# Tuning a nanobody against a Nostoc RelE/ParE family toxin

The target is a type II toxin-antitoxin system RelE/ParE family toxin from Nostoc sp., possibly a single domain of it: MNTQYLTSFLKDIKALKSTPHFESIKVLAFEEIPNTLSFTEITNIKKLKGYDNAYRIKIGNYRIGIIFDGETIIF

The starting binder is a 113-residue nanobody: QVQLQESGGGLVQPGGSLRLSCAASGTDLSKHINGWYRQAPGKERELVASIFPEGYPGYAESVEGRFTISRDNVKNTLYLQMNSLKPEDTAMYYCRDIKTKSWGQGTQVTVSS

The two are predicted to dock like this:
């Protein structure tokens, strides 16, 4: 899957550097999702209420917001 | 039918500014996530700025602090203010209501000394 990372996400993940979940979130965003073949293969994902193209991916107690524009997953 | 018309591109020197406009019809931009994309020759299209219905903006790292996305809900028009332009900003710029799969013709921005 094509991925892009917006500045708000990059700032948020930097702020999590000292937490136990930092590595899991980093691996999900920069390794697992980019290596996924299609959007329908992403697990633990739900559409955000009120938005047509916004989703969240659950990892432990964290939720990662994304936009899917039909081609690219945008964090 | 959704129609998007980009305008405001042109030739500018490095450090210059341009303001792009995107007039929309057939959709209400205030109800959807909107974005500005760009495509340089030989490269894939990339999102440079997004805006949520509530007005929350997002930016690619390459343009943050220089570009500002905004929307006029009365005119149903999306804007991109581009400041401190660099040669690497040279591209065809497209607006999109991200729900739709359609692209407009785009507007060319060329940054060259």

The site combines the target's Y51, D52 and N53 loop with hydrophobic I67 and I74 on its strands and acidic D69 on another loop. It extends to a stretch of the target from Q4 to K11. The nanobody meets this surface with its framework and its three binding loops, CDR1 to CDR3.

Every structure and binding outcome here is computed rather than measured. Numbering runs sequentially along each chain, not by an antibody scheme, and residues below belong to the binder unless marked as the target's. Each step makes its swaps in the baseline, the best design so far.

1. Q: I33 in CDR1 rests against target Y51, N53 and I67, and F52 in CDR2 against target Y51 and I67. Would a variant with I33M and F52R be preferred over the baseline?

A: No, the baseline is predicted to bind far better. The variant has no reliable placement on the target. A charged arginine may be a poor substitute for a ring on this largely hydrophobic patch, though the methionine could also contribute.

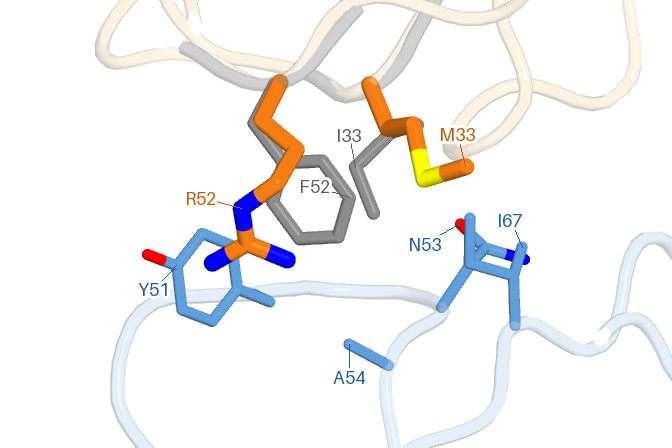
F52R and I33M laid onto the baseline pose near target Y51, N53 and I67, with old side chains gray, new ones orange and target residues blue. Throughout, dashed lines are the polar contacts of just the one model drawn; the discussion ignores those that don't recur across predictions.

2. Q: F52 lies against target Y51 and I67, while K99 in CDR3 forms a salt bridge with target D52 and a backbone hydrogen bond to target N53. Do F52H and K99H weaken the interaction?

A: Yes, the modelled interaction is far weaker, with no dependable pose. Histidine is more polar than phenylalanine and usually lacks lysine's charge, so it may fill neither role.

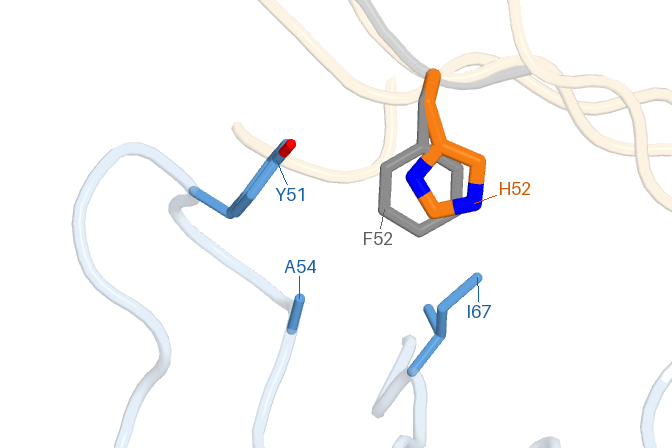
F52H overlaid on the baseline pose beside target Y51, A54 and I67.

3. Q: I33 and F52 share target Y51 and I67, with I33 also reaching target N53. Do I33L and F52L push affinity up or down?

A: Down, and steeply, in the prediction. The complex is too uncertain to show new contacts. Both swaps keep hydrophobic side chains, which suggests that shape matters here as well as greasiness.

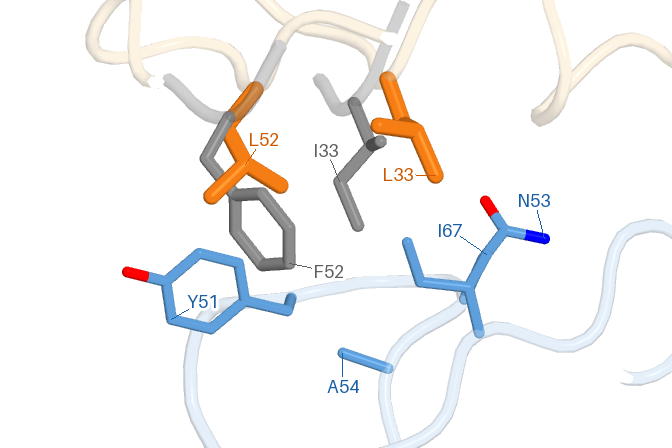
I33L and F52L with target Y51, N53 and I67.

4. Q: H32 in CDR1 only grazes target D52, whereas F52 sits against target Y51 and I67. What happens to binding with H32S and F52A?

A: Predicted binding deteriorates sharply, and no convincing arrangement emerges. Alanine removes the whole ring at position 52, plausibly leaving that target patch uncovered.

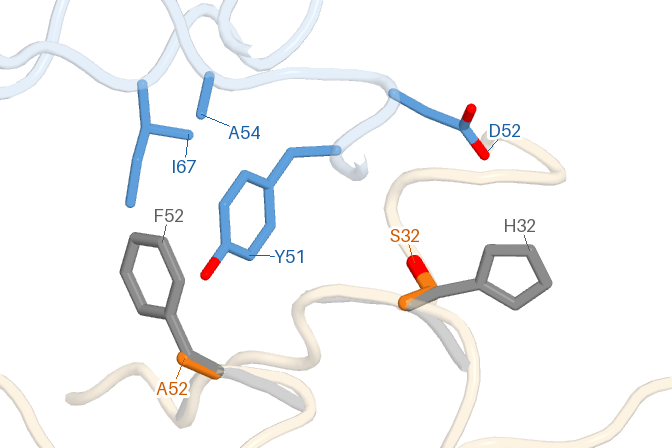
F52A and H32S placed on the baseline pose near target Y51, D52 and I67.

5. Q: Both F52 and E54 in CDR2 lean on target Y51, and E54 also hydrogen-bonds to it. Is the combination of F52L and E54T enhancing, neutral or detrimental?

A: Strongly detrimental to computed affinity. There is no trustworthy pose to inspect, but shortening both side chains could loosen the hold on target Y51.

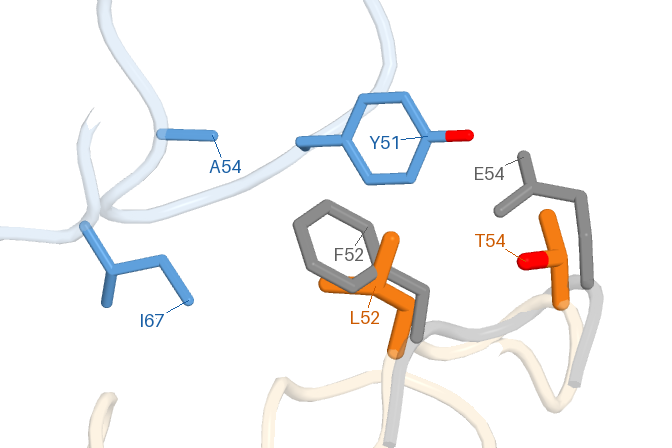
F52L and E54T with target Y51, A54 and I67.

6. Q: G58 in CDR2 brushes target L6, and I98 in CDR3 nestles against target N53, I67 and D69. Would G58Y with I98Y be preferred for engaging the target?

A: No, the baseline is expected to bind far better. The variant's position is unresolved. Either tyrosine might crowd the interface, and replacing glycine also restricts the backbone.

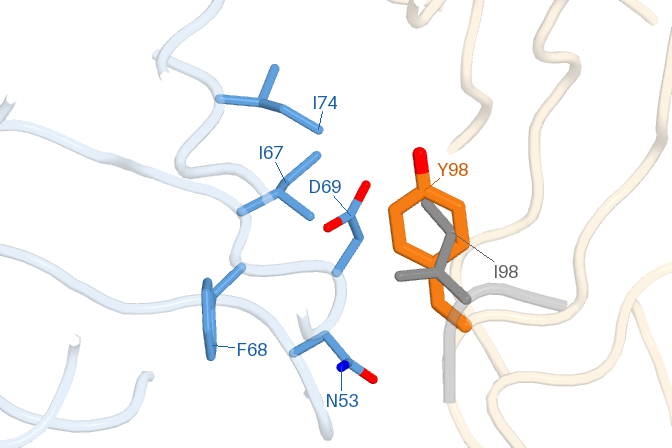
I98Y overlaid on the baseline pose among target N53, I67, D69 and I74.

7. Q: F52 covers target Y51 and I67, while I98 meets target N53, I67 and D69. Do F52T and I98F weaken the interaction?

A: Yes, by a wide predicted margin, so the starting design remains the baseline. With no credible pose, the reason is tentative: a ring added at 98 does not seem to make up for one removed at 52.

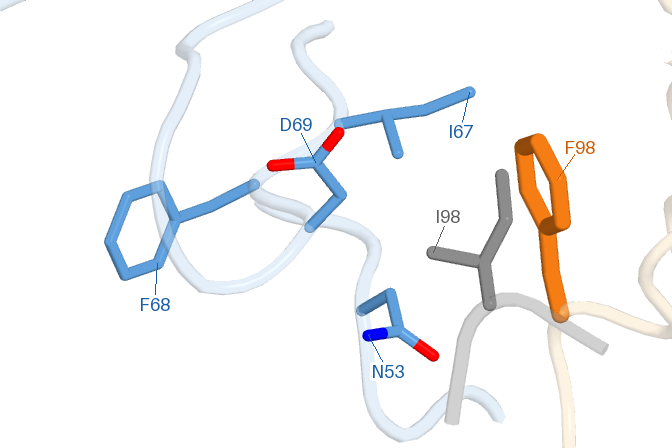
I98F beside target N53, I67, F68 and D69.

8. Q: S50 in CDR2 makes only glancing contact with target L6 and I67, and I98 rests on target N53, I67 and D69. Which way do S50P and I98L move affinity?

A: Up, according to the prediction, and both swaps enter the baseline. P50 settles against target L6 and I67, while L98 keeps target N53 and D69 but lets go of target I67. Elsewhere, E61 stops packing against target T7, and K99 loses its backbone hydrogen bond to target N53. Proline's nonpolar ring may cover the hydrophobic surface well enough to outweigh these losses, though its effect cannot be separated from leucine's.

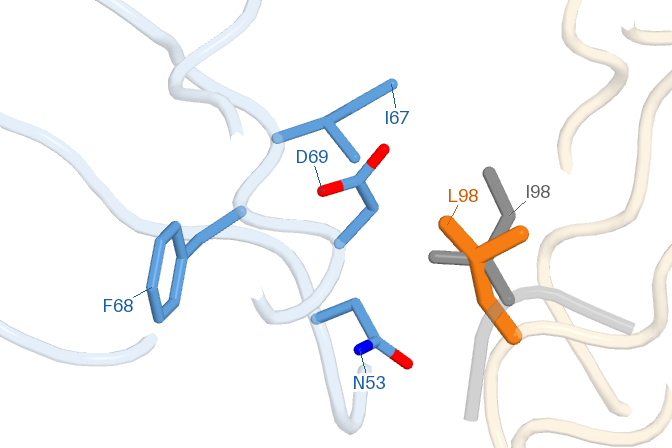
I98L beside target N53, I67, F68 and D69.

9. Q: In CDR3, R96 forms a salt bridge with target D69 and hydrogen-bonds to its backbone, while K101 has no lasting target contact. What happens when the binder carries R96K and K101Q?

A: Modelled binding improves, and both swaps are carried forward. K96 gives up the salt bridge but keeps the bond to the backbone of target D69. Q101 now bonds to that backbone too, and framework Y37 gains packing against the same residue. Together, these contacts may be worth more than the lost charge pair.

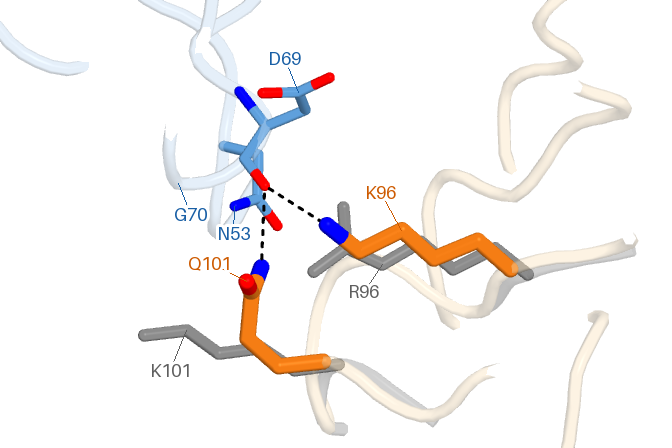
R96K and K101Q with target N53, D69 and G70.

10. Q: In this baseline, I33 touches target Y51 and N53, and F52 touches target Y51 and I67. How would you classify I33L with F52M: enhancing, neutral or detrimental?

A: Detrimental to predicted affinity. L33 trades target Y51 for target I67, while M52 holds only target Y51. Flexible methionine probably spans the patch less well than a flat ring, though the shift at 33 may also cost something.

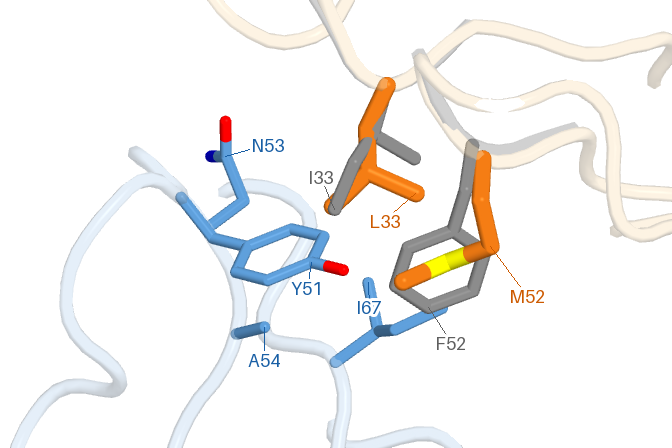
I33L and F52M with target Y51, N53 and I67.

11. Q: F52 spans target Y51 and I67, and L98 lies against target N53 and D69. Would a variant with F52L and L98T beat the baseline?

A: No, the baseline is computed to bind far better. L52 scarcely reaches target Y51, and T98 hydrogen-bonds to target N53 but leaves target D69. H32 gains a hydrogen bond to target D52, while K99 loses its salt bridge there and E61 loses its backbone bond to target T7. The new polar contacts apparently cannot repay these losses.

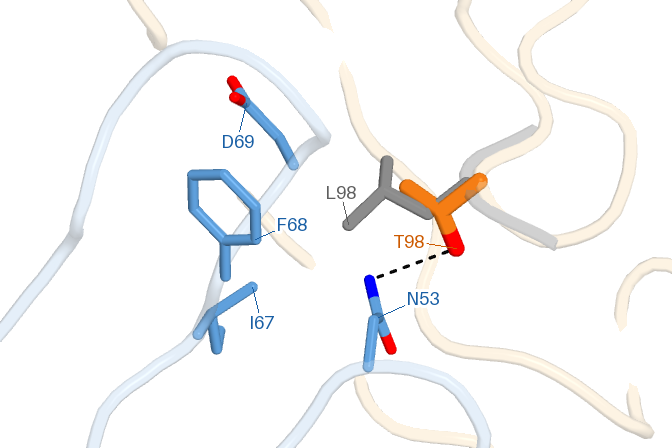
L98T beside target N53, I67, F68 and D69.

12. Q: P53 in CDR2 presses on target Y51, and K99 both packs and pairs its charge with target D52. Do P53D and K99R weaken the interaction?

A: Yes, the predicted weakening is large. D53 and R99 keep the same contacts, so these do not explain the result. Losing proline's rigidity or placing a negative charge near target D52 might be responsible.

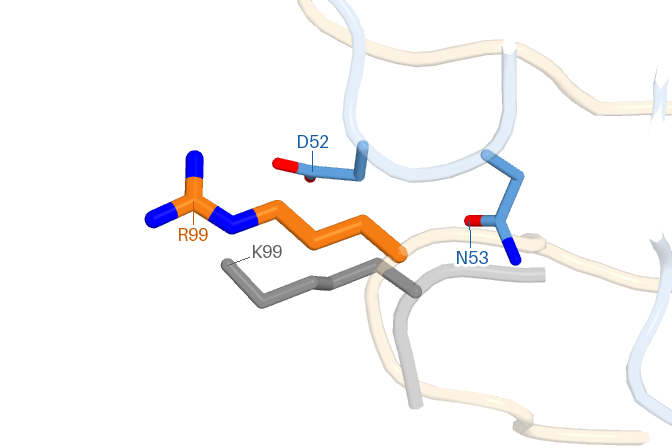
K99R with target D52 and N53.

13. Q: E54 lies along target Y51 and hydrogen-bonds to it, while Y59 in CDR2 bonds with target T7, backbone to backbone. Do E54D and Y59R send affinity up or down?

A: Down, as modelled. D54 loses the hydrogen bond and only skims target Y51, probably because aspartate is one carbon shorter. R59 keeps the backbone pairing with target T7 but drops a further hydrogen bond to it, so either swap could matter.

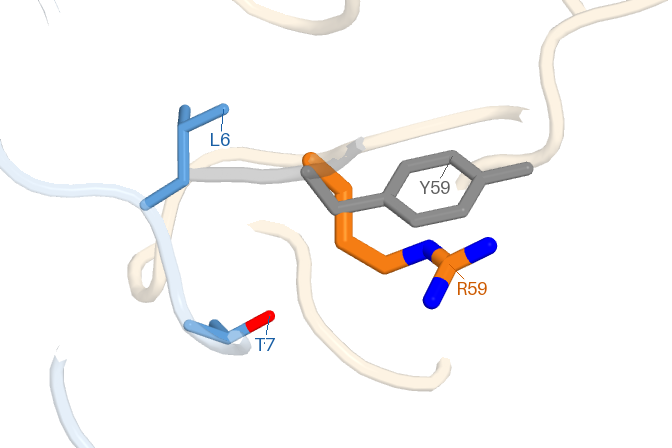
Y59R with target L6 and T7.

14. Q: P53 sits on target Y51, and L98 on target N53 and D69. What becomes of binding with P53L and L98N?

A: It is predicted to deteriorate badly, and the variant cannot be placed with confidence. Leucine may loosen the CDR2 turn, while asparagine offers less nonpolar surface at 98.

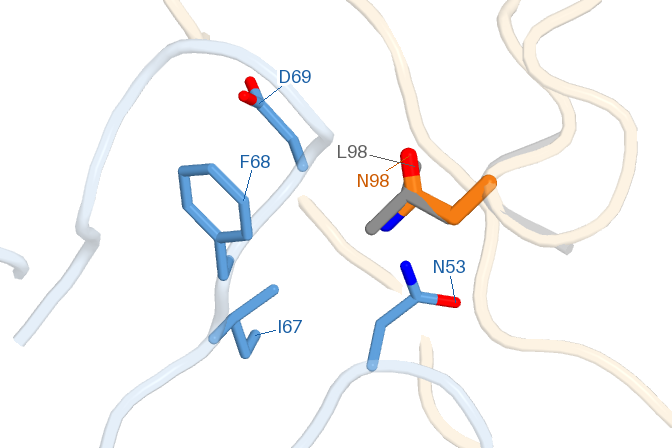
L98N laid onto the baseline pose near target N53, I67 and D69.

15. Q: P53 contacts target Y51, and K99 makes its salt bridge with target D52. Are P53Q and K99W together enhancing, neutral or detrimental?

A: Detrimental, by the calculation. Q53 stays against target Y51 and adds a hydrogen bond to the backbone of target G50. W99 still touches target D52 but has no charge to pair with it. Losing that charge, or proline's stiffness, may outweigh the new bond.

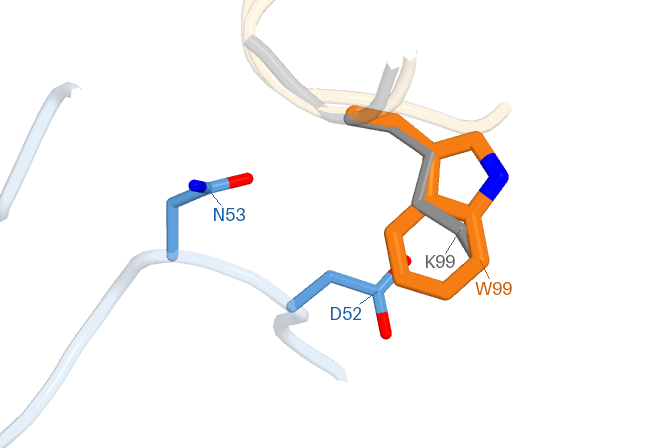
K99W with target D52 and N53.

16. Q: H32 just brushes target D52, and F52 rests on target Y51 and I67. Would H32S with F52Y be preferred over the baseline?

A: Yes, it is predicted to bind better and becomes the baseline. S32 makes no persistent target contact, and Y52 keeps both of phenylalanine's partners, so the contacts leave the gain unexplained. Step 4 also carried H32S, which points toward F52A as the problem there, although the baseline was different.

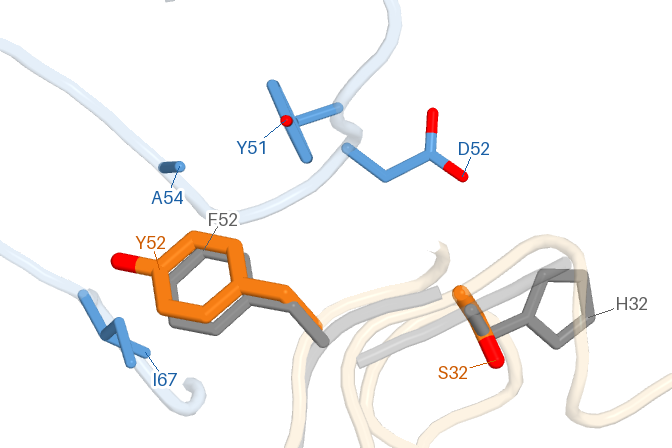
F52Y and H32S with target Y51, D52 and I67.

17. Q: Y52 covers target Y51 and I67, and Y59 holds target T7 through backbone hydrogen bonds. Do Y52V and Y59F weaken the interaction?

A: Yes, the computed interaction is far weaker. F59 preserves those bonds, but V52 leaves target Y51 and hardly reaches target I67. I33 and E54 stop packing against target Y51, and E61 loses its backbone bond to target T7. L47 gains contact with target L6, and P57 pairs backbones with target S8. The missing ring at 52 is the likelier cause, since it may support the surrounding packing.

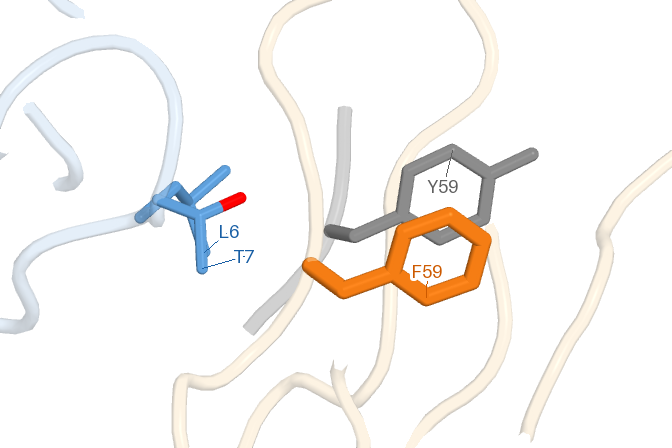
Y59F with target L6 and T7.

The best design comes from step 16. It carries H32S, S50P, F52Y, R96K, I98L and K101Q, and is predicted to bind far better than the start, with a confidently modelled interface.

Its sequence is: QVQLQESGGGLVQPGGSLRLSCAASGTDLSKSINGWYRQAPGKERELVAPIYPEGYPGYAESVEGRFTISRDNVKNTLYLQMNSLKPEDTAMYYCKDLKTQSWGQGTQVTVSS

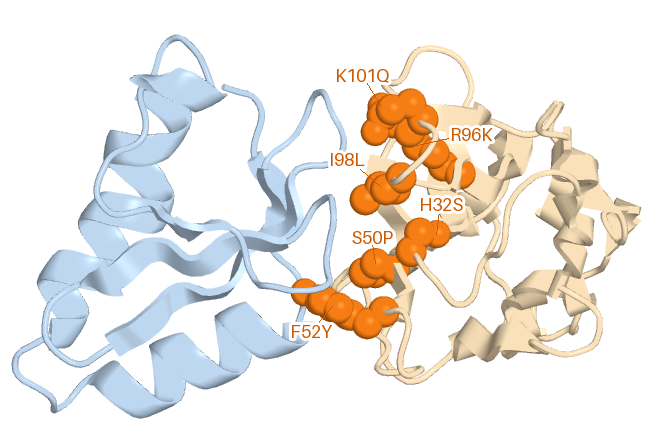
The final complex, with the target pale blue, the binder pale orange and side chains that differ from the start as orange spheres.

What does this target want from a binder? Because the swaps come in pairs, preferences at single positions are inferences. The predictions most consistently favor a six-membered aromatic ring at 52, tyrosine or phenylalanine, spanning target Y51 and I67. Around it they favor isoleucine at 33, proline at 50 against target L6 and I67, proline at 53, and a glutamate at 54 long enough to hydrogen-bond to target Y51.

In CDR3, they favor a medium-sized aliphatic side chain at 98, lysine at 99 beside target D52, and hydrogen-bond donors at 96 and 101 for the backbone of target D69. The modelled interface also rests on Y37 at target D69, L47 at target Q4 and I74, and Y59, E61 and E64 along the target's T7 to K11 helix.

The predictions argue against small, aliphatic or charged side chains at 52, as well as histidine. They also disfavor variants with aromatic or small polar residues at 98, a shorter side chain at 54, or replacements for P53 and K99.